# Tuning a nanobody against DNA-deoxyinosine glycosylase

Target, a bacterial DNA-deoxyinosine glycosylase: MVKSFQPIITDYSKILILGSMPGEVSLAKHEYYGNPRNKFWRIFYSLMNMEYQVEYEKRYANLLECGWALWDVILSCERQGSLDINIKNAISNDFKELYRRFPGLKIIAFNGTKAYDIYRRQVGLDLKDDLVYHVLPSTSPANTMTFEMKLEKWRVLTQYRFSE

Starting nanobody, numbered sequentially along its chain: QVQLQESGGGLVQPGGSLRLSCAASGFDFSFAIMSWVRQAPGKGLEVVSDISLSGRRTYYADSVRGRFTISRDNAKNTLYLQMNSLKPEDTAVYYCAKIFYSGFNPEFDYRGPGTQVTVSS

Predicted structure:
């Protein structure tokens, strides 16, 4: 059995990024998207036009500054290896409590179709009014889409940036 | 090594004002989400206010909203809390803190020794 991370979120976060479950490298590092081959952090820094930070703590601090938040759909599951296809007996995180505690969330962006599929089935798309959903190509190295194509799909999130 | 040192506490009458300061060293202050937390006698820690890296986004507990203002000066590595319209309920030790996660329950990697604020006639 593997367990996912606590959310990285503040009271001013508006965009929640949801993966399905952290991969083995990320779990070992205790870092969201900790695998160097995962394109998430490169995509984030390219979209926000910010200086890439080598230190993980600085990366999630920059992410929070932009009004984003990180979590995963799955609280716990059975999985051999890191592949989403191997996920079994998934128990979802408590999104009712998340939305109660962080009512400022407006946009839910799924990092990959597996995250969306589990959320739709186990949580549902009607739990909170006025959420806008995006299903985005997975940043995992298992997704063979080019970096430029992923970046273009993920660019939809830039329409929601906070004004200064 | 991480160091946080609060100052500016004291005894003040109800309706008065105080400005707290927190000098920070031993870490990259401009990349830290910072918080003021307080502990009233016999109570647990309460998050009073948070501030983002740039200072452009802030959070306030309902009990202090409209009366307290958090700010930061990244060039001076200093966090501030301006406290106006103070009430006896604001009596507490106030701590400057560096947040590690902002999850459902904030985690504080480091906090200072605190400064006492007492609001009483």
């Amino acid at each position: 059995m593997v367990k996912s991370f606590q959310p990285i979120i503040t009271d001013y976060s508006k965009i929640l990024i949801l993966g399905s479950m952290p991969g083995e490298v990320s779990l070992a590092k205790h870092e969201y998207y900790g695998n160097p081959r995962n394109k998430f952090w490169r995509i984030f820094y390219s979209l926000m036009n910010m200086e890439y930070q080598v230190e993980y703590e600085k990366r999630y601090a920059n992410l929070l500054e932009c009004g984003w938040a990180l979590w995963d759909v799955i609280l716990s599951c059975e999985r051999q290896g890191s592949l989403d296809i191997n996920i079994k007996n998934a128990i979802s995180n408590d999104f009712k409590e998340l939305y109660r505690r962080f009512p400022g969330l407006k946009i839910i962006a799924f990092n990959g179709t597996k995250a969306y599929d589990i959320y739709r089935r186990q949580v549902g798309l009607d739990l909170k009014d006025d959420l806008v959903y995006h299903v985005l190509p997975s940043t995992s190295p298992a997704n063979t889409m080019t970096f430029e194509m992923k970046l273009e799909k993920w660019r939809v999130l830039t329409q929601y940036r906070f004004s200064e | 090594q991480v160091q946080l040192q609060e100052s500016g506490g004291g005894l003040v009458q109800p309706g008065g004002s105080l400005r707290l300061s927190c000098a920070a060293s031993g870490f990259d202050f401009s990349f830290a989400i910072m918080s003021w937390v307080r502990q009233a006698p016999g109570k647990g820690l309460e998050v009073v206010s948070d501030i983002s890296l740039s200072g452009r986004r802030t959070y306030y507990a309902d009990s202090v909203r409209g009366r307290f203002t958090i700010s930061r000066d990244n060039a001076k590595n200093t966090l501030y809390l301006q406290m106006n319209s103070l009430k006896p309920e604001d009596t507490a030790v106030y701590y400057c803190a560096k947040i590690f996660y902002s999850g459902f329950n904030p985690e504080f990697d480091y906090r200072g020794p605190g400064t006492q604020v007492t609001v009483s006639s």

Every structure and change in binding described here was computed, not measured.

## 1. F31D

Binder F31, in CDR1, rested against target Q53 and K58. Mutating it to aspartate was predicted to destabilize the complex severely, and the starting design remained the incumbent. The variant had no reliable placement on the target. A possible charge pair with K58 apparently could not replace the ring's broad packing surface.

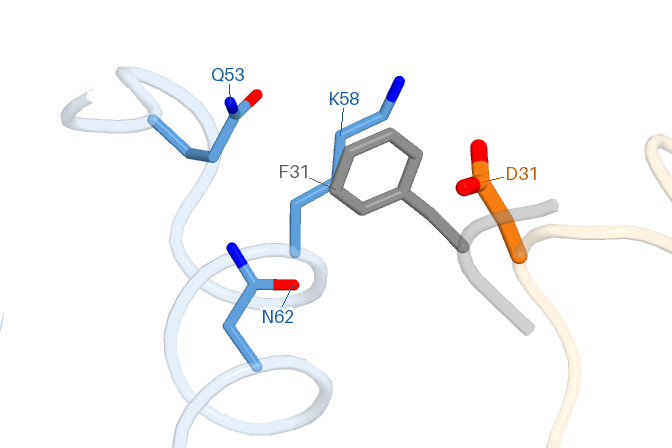
F31D near target Q53, K58 and N62, with the old side chain gray, the new one orange and target residues blue. Throughout, dashed lines are the polar contacts of just the one model drawn; the text follows the consensus of the predictions, so the two can differ.

## 2. L53N+R56Q

In CDR2, binder L53 packed against target A61 and E65, while binder R56 formed a salt bridge with E65. Predicted binding hardly changed, so neither mutation was kept. N53 lost A61 and Q56 only grazed the target, but position 53 retained its backbone hydrogen bond to E65, which may explain the tolerance.

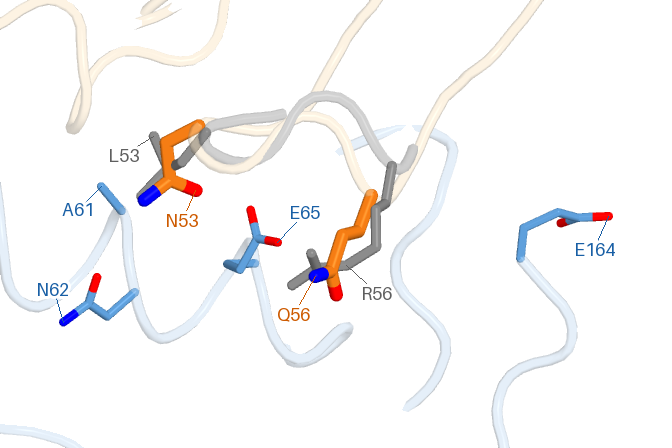
L53N+R56Q beside target A61, N62, E65 and E164.

## 3. S54R+S102F

Binder S54 hydrogen-bonded to target E65 through both backbone and side chain; binder S102, in CDR3, had no consistent partner. The modelled interaction stayed about as strong, and the incumbent stood. R54 kept only the backbone bond, while the new phenylalanine met target I8 and Y60. A loss and a gain may have cancelled, or both may have been minor.

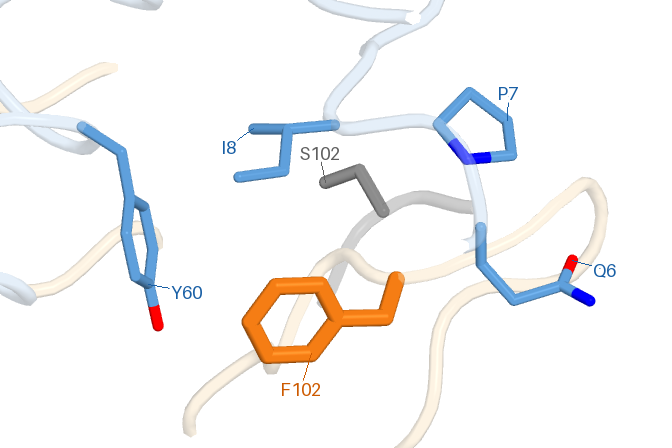
S102F near target Q6, P7, I8 and Y60, with the old binder laid onto the new pose.

## 4. R56S

Serine replaced binder R56, the salt-bridge partner of target E65. The variant was expected to bind about equally well and was not adopted. S56 hydrogen-bonded to E65, and binder R57 gained a bond to the backbone of target C66, suggesting that the charge pair was dispensable.

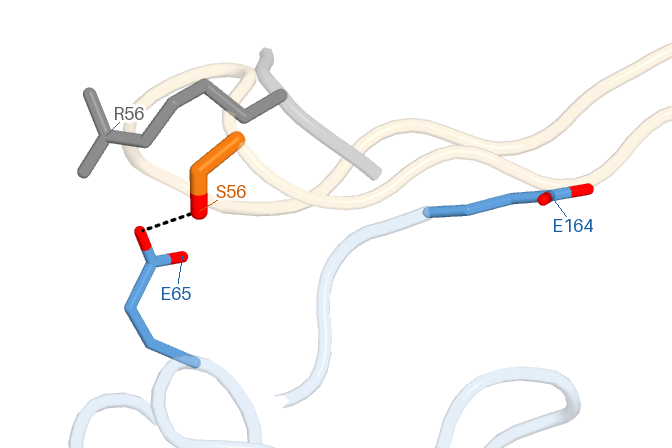
R56S beside target E65 and E164.

## 5. F31L+G103I

Binder F31 lay against target Q53 and K58, and binder G103 just brushed target P7 and I9. Together, the mutations were predicted to weaken binding greatly and were discarded. No dependable pose emerged. Leucine may have packed less well than the ring, or isoleucine may have crowded a loop that needed glycine's small size and flexibility.

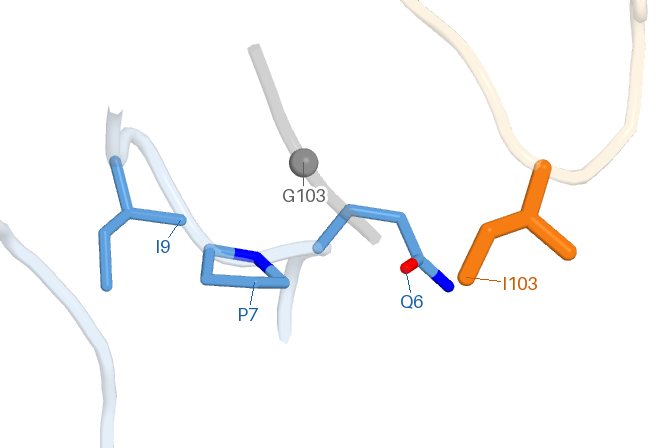
G103I near target Q6, P7 and I9, with the variant laid onto the earlier pose.

## 6. F31L+R56E+F104M

Binder F31 touched target Q53 and K58, binder R56 paired with target E65, and binder F104 nestled among target P7, W71, E97, L98 and F102. This variant was expected to be a far weaker binder and was dropped. Its placement was uncertain. Losing either ring, or bringing a negative charge near E65, could have been responsible.

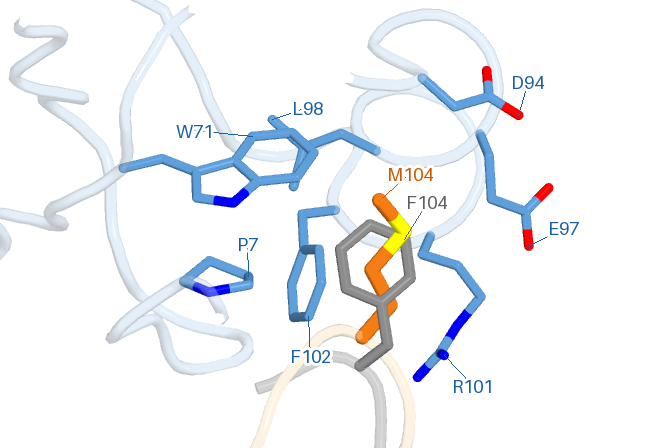
F104M among target P7, W71, E97, L98 and F102.

## 7. R56N

Binder R56, paired with target E65, became asparagine. The complex's predicted stability was essentially unchanged, and arginine stayed. N56 leaned on target E164, while binder R57 again reached the backbone of target C66. As with serine, a neutral polar side chain seemed sufficient.

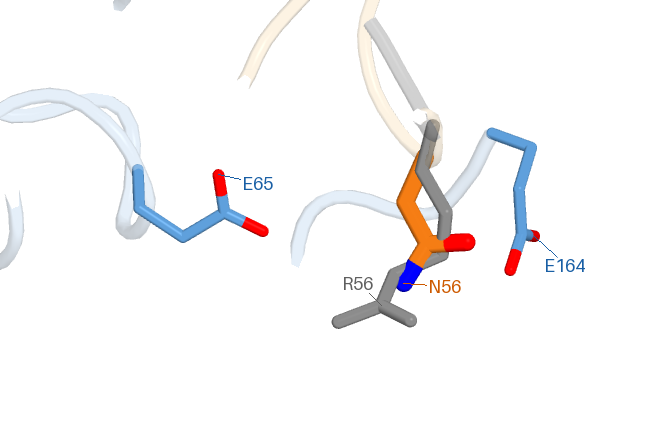
R56N beside target E65 and E164.

## 8. S52D+L53H

Binder S52 touched target Y12 and hydrogen-bonded to target E65; binder L53 packed against target A61 and E65. The modelled interaction got much weaker, leaving the incumbent in place. No trustworthy pose was found. Aspartate plausibly repelled E65 where serine had donated a hydrogen bond, although histidine's share could not be separated.

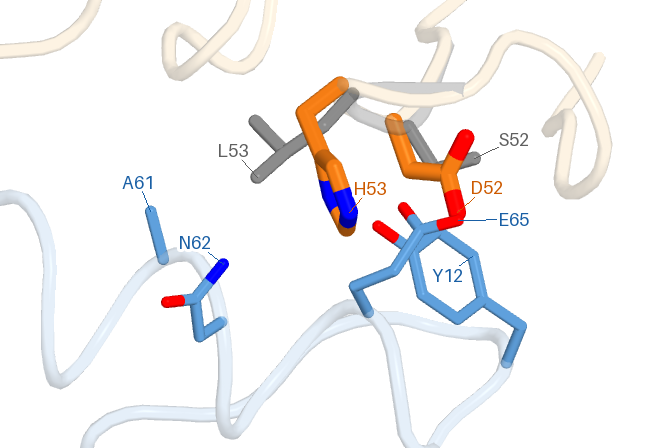
S52D+L53H near target Y12, A61, N62 and E65, with the variant laid onto the earlier pose.

## 9. S102Q

Glutamine replaced binder S102, which lacked a lasting target contact. The mutation was predicted to leave binding much as it was and was not retained. Q102 merely skimmed target P7, so its extra length probably buried little surface.

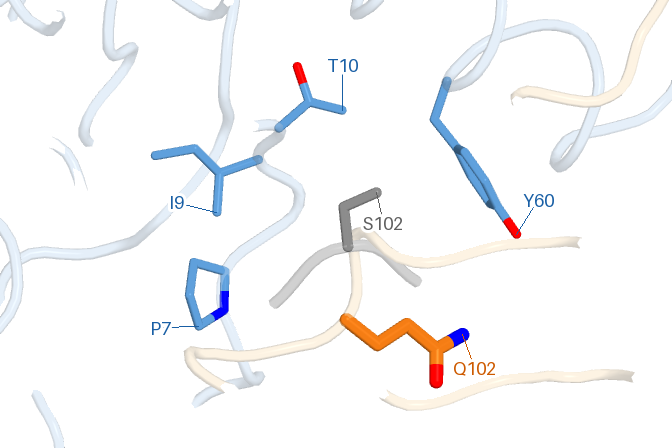
S102Q near target P7, I9, T10 and Y60.

## 10. R57H+S102H

Binder R57 lay against target Y12 and F162 and hydrogen-bonded to the backbone of target E65, whereas binder S102 had no regular partner. The pair was predicted to stabilize the complex greatly, and this variant became the incumbent.

H57 kept only Y12, and H102 packed against target Q6. Binder F100 gained target Y60, while binder F104 exchanged target P7 for R101. Better seating of CDR3 was a possible cause, although the R101 contact had also appeared in variants 2, 3 and 9 without benefit. Neither histidine was tested alone.

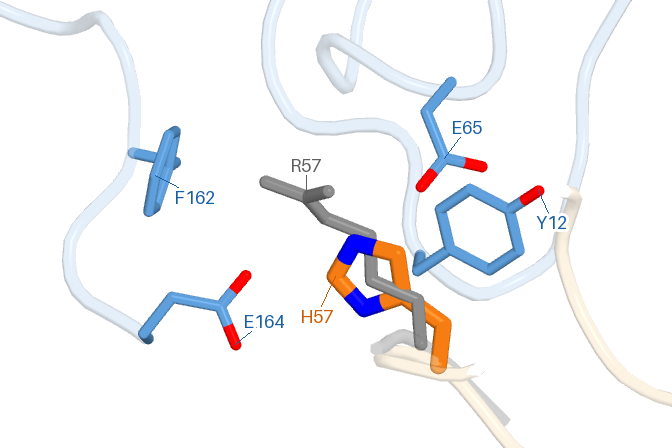
R57H beside target Y12, E65, F162 and E164.

## 11. Y101I

Binder Y101, in CDR3, rested on target T10. Isoleucine there was predicted to strengthen binding and joined both histidines in the incumbent. I101 touched target I8, T10 and L64; binder F104 regained target P7, while binder F100 left target Y60. The branched aliphatic side chain probably fitted this largely nonpolar patch well.

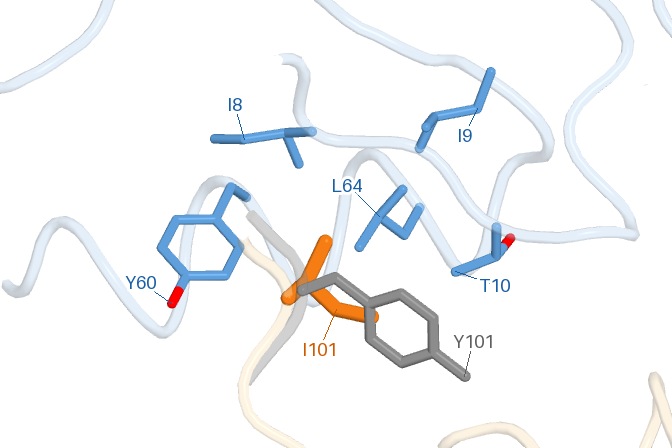
Y101I among target I8, I9, T10, Y60 and L64.

## 12. I33F+I101Y+N105E

Binder I33 made only glancing contact with target T10, Y12 and L64, as did binder N105 with target R101. Binder I101, here returned to tyrosine, had packed against target I8, T10 and L64. The combination was expected to be a stronger binder and took over as the incumbent.

F33 packed against target A61 and L64. Y101 touched T10 and L64 and made a backbone hydrogen bond to target Y60. E105 formed a salt bridge with R101, while binder R56 lost its bridge to target E65. Fuller packing against the target helix may have helped, but the result did not show that tyrosine itself beat isoleucine.

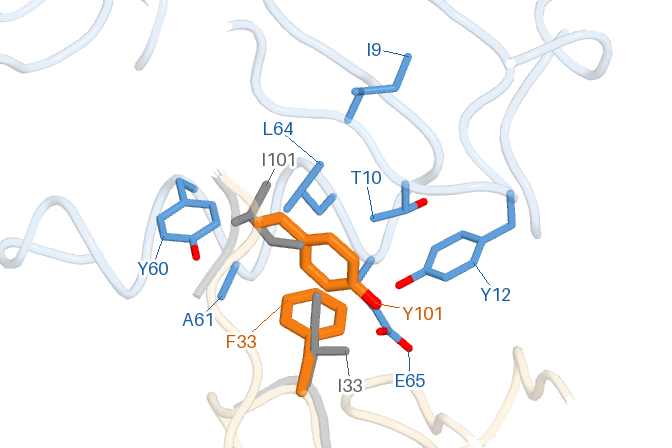
I33F+I101Y near target T10, Y12, Y60, A61 and L64.

## 13. E105N

Binder E105, salt-bridged to target R101, reverted to asparagine. The modelled interaction held roughly steady, so the incumbent kept glutamate. N105 scarcely reached R101, and the backbone bond from binder Y101 to target Y60 disappeared. Neither interaction seemed essential, pointing to I33F+I101Y as the likelier source of the preceding gain.

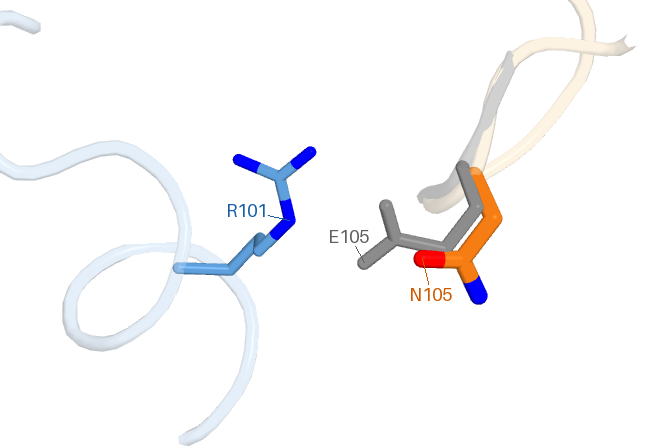
E105N beside target R101.

## 14. F100D

In the incumbent, binder F100 lay against target Y60. Aspartate was predicted neither to strengthen nor to weaken binding appreciably and was not carried forward. D100 found no stable partner, but binder F33 added target Y12 and E65, and binder Y101 traded its bond to Y60 for one with the backbone of target I9. These adjustments may have offset the lost ring.

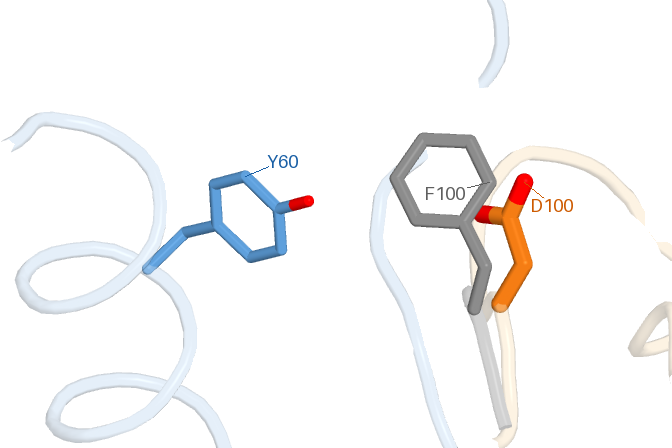
F100D beside target Y60.

## 15. F33P+I99V

Binder F33 covered target A61 and L64, while binder I99 had no persistent target contact. The mutations were predicted to destabilize the complex sharply and were rejected. Neither new residue engaged the target steadily, though binder K98 gained a salt bridge with target E57. Lost aromatic packing or backbone distortion by proline could explain the drop, but an indirect effect of valine remained possible.

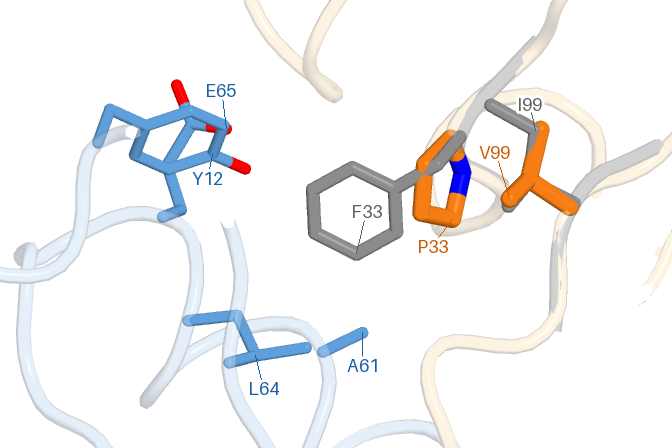
F33P+I99V with target Y12, A61, L64 and E65.

## The final design and what the target favored

Variant 12 was the best overall. It differed from the start by I33F+R57H+S102H+N105E and was predicted to bind far more strongly.

Final nanobody: QVQLQESGGGLVQPGGSLRLSCAASGFDFSFAFMSWVRQAPGKGLEVVSDISLSGRHTYYADSVRGRFTISRDNAKNTLYLQMNSLKPEDTAVYYCAKIFYHGFEPEFDYRGPGTQVTVSS

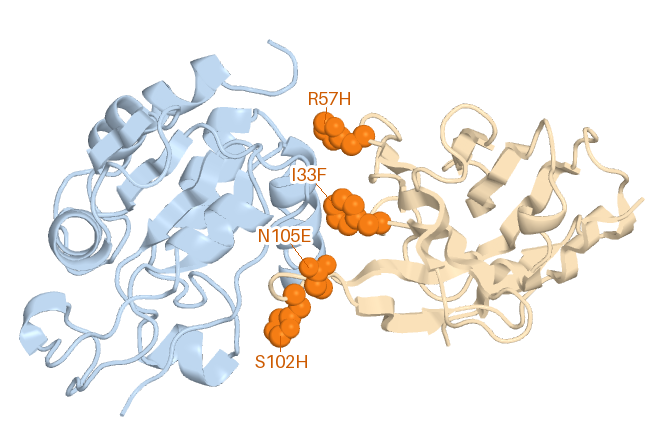
The final complex, with the target pale blue, the binder pale orange and the side chains changed from the start as orange spheres.

The predictions favored aromatic packing: binder F31 against target Q53 and K58, binder F33 against target A61 and L64, and binder F104 among target P7, W71, L98 and F102. Of these, only position 31 was tested alone. Binder position 101 suited a side chain with ample nonpolar surface, isoleucine or tyrosine, and histidines at binder positions 57 and 102 were favored as a pair.

Among polar contacts, the favored designs kept hydrogen bonds from binder S52 and the backbone of positions 53 and 54 to target E65. The salt bridges from binder positions 56 and 105 appeared optional, as did the ring at 100; the bridge from binder D28 to target K58 persisted but went untested.

The predictions argued against aspartate at binder position 31. They also disfavored combinations that removed the rings at 31, 33 or 104, enlarged binder G103, or placed an acid at binder position 52 or 56 near target E65, although those individual effects were not isolated.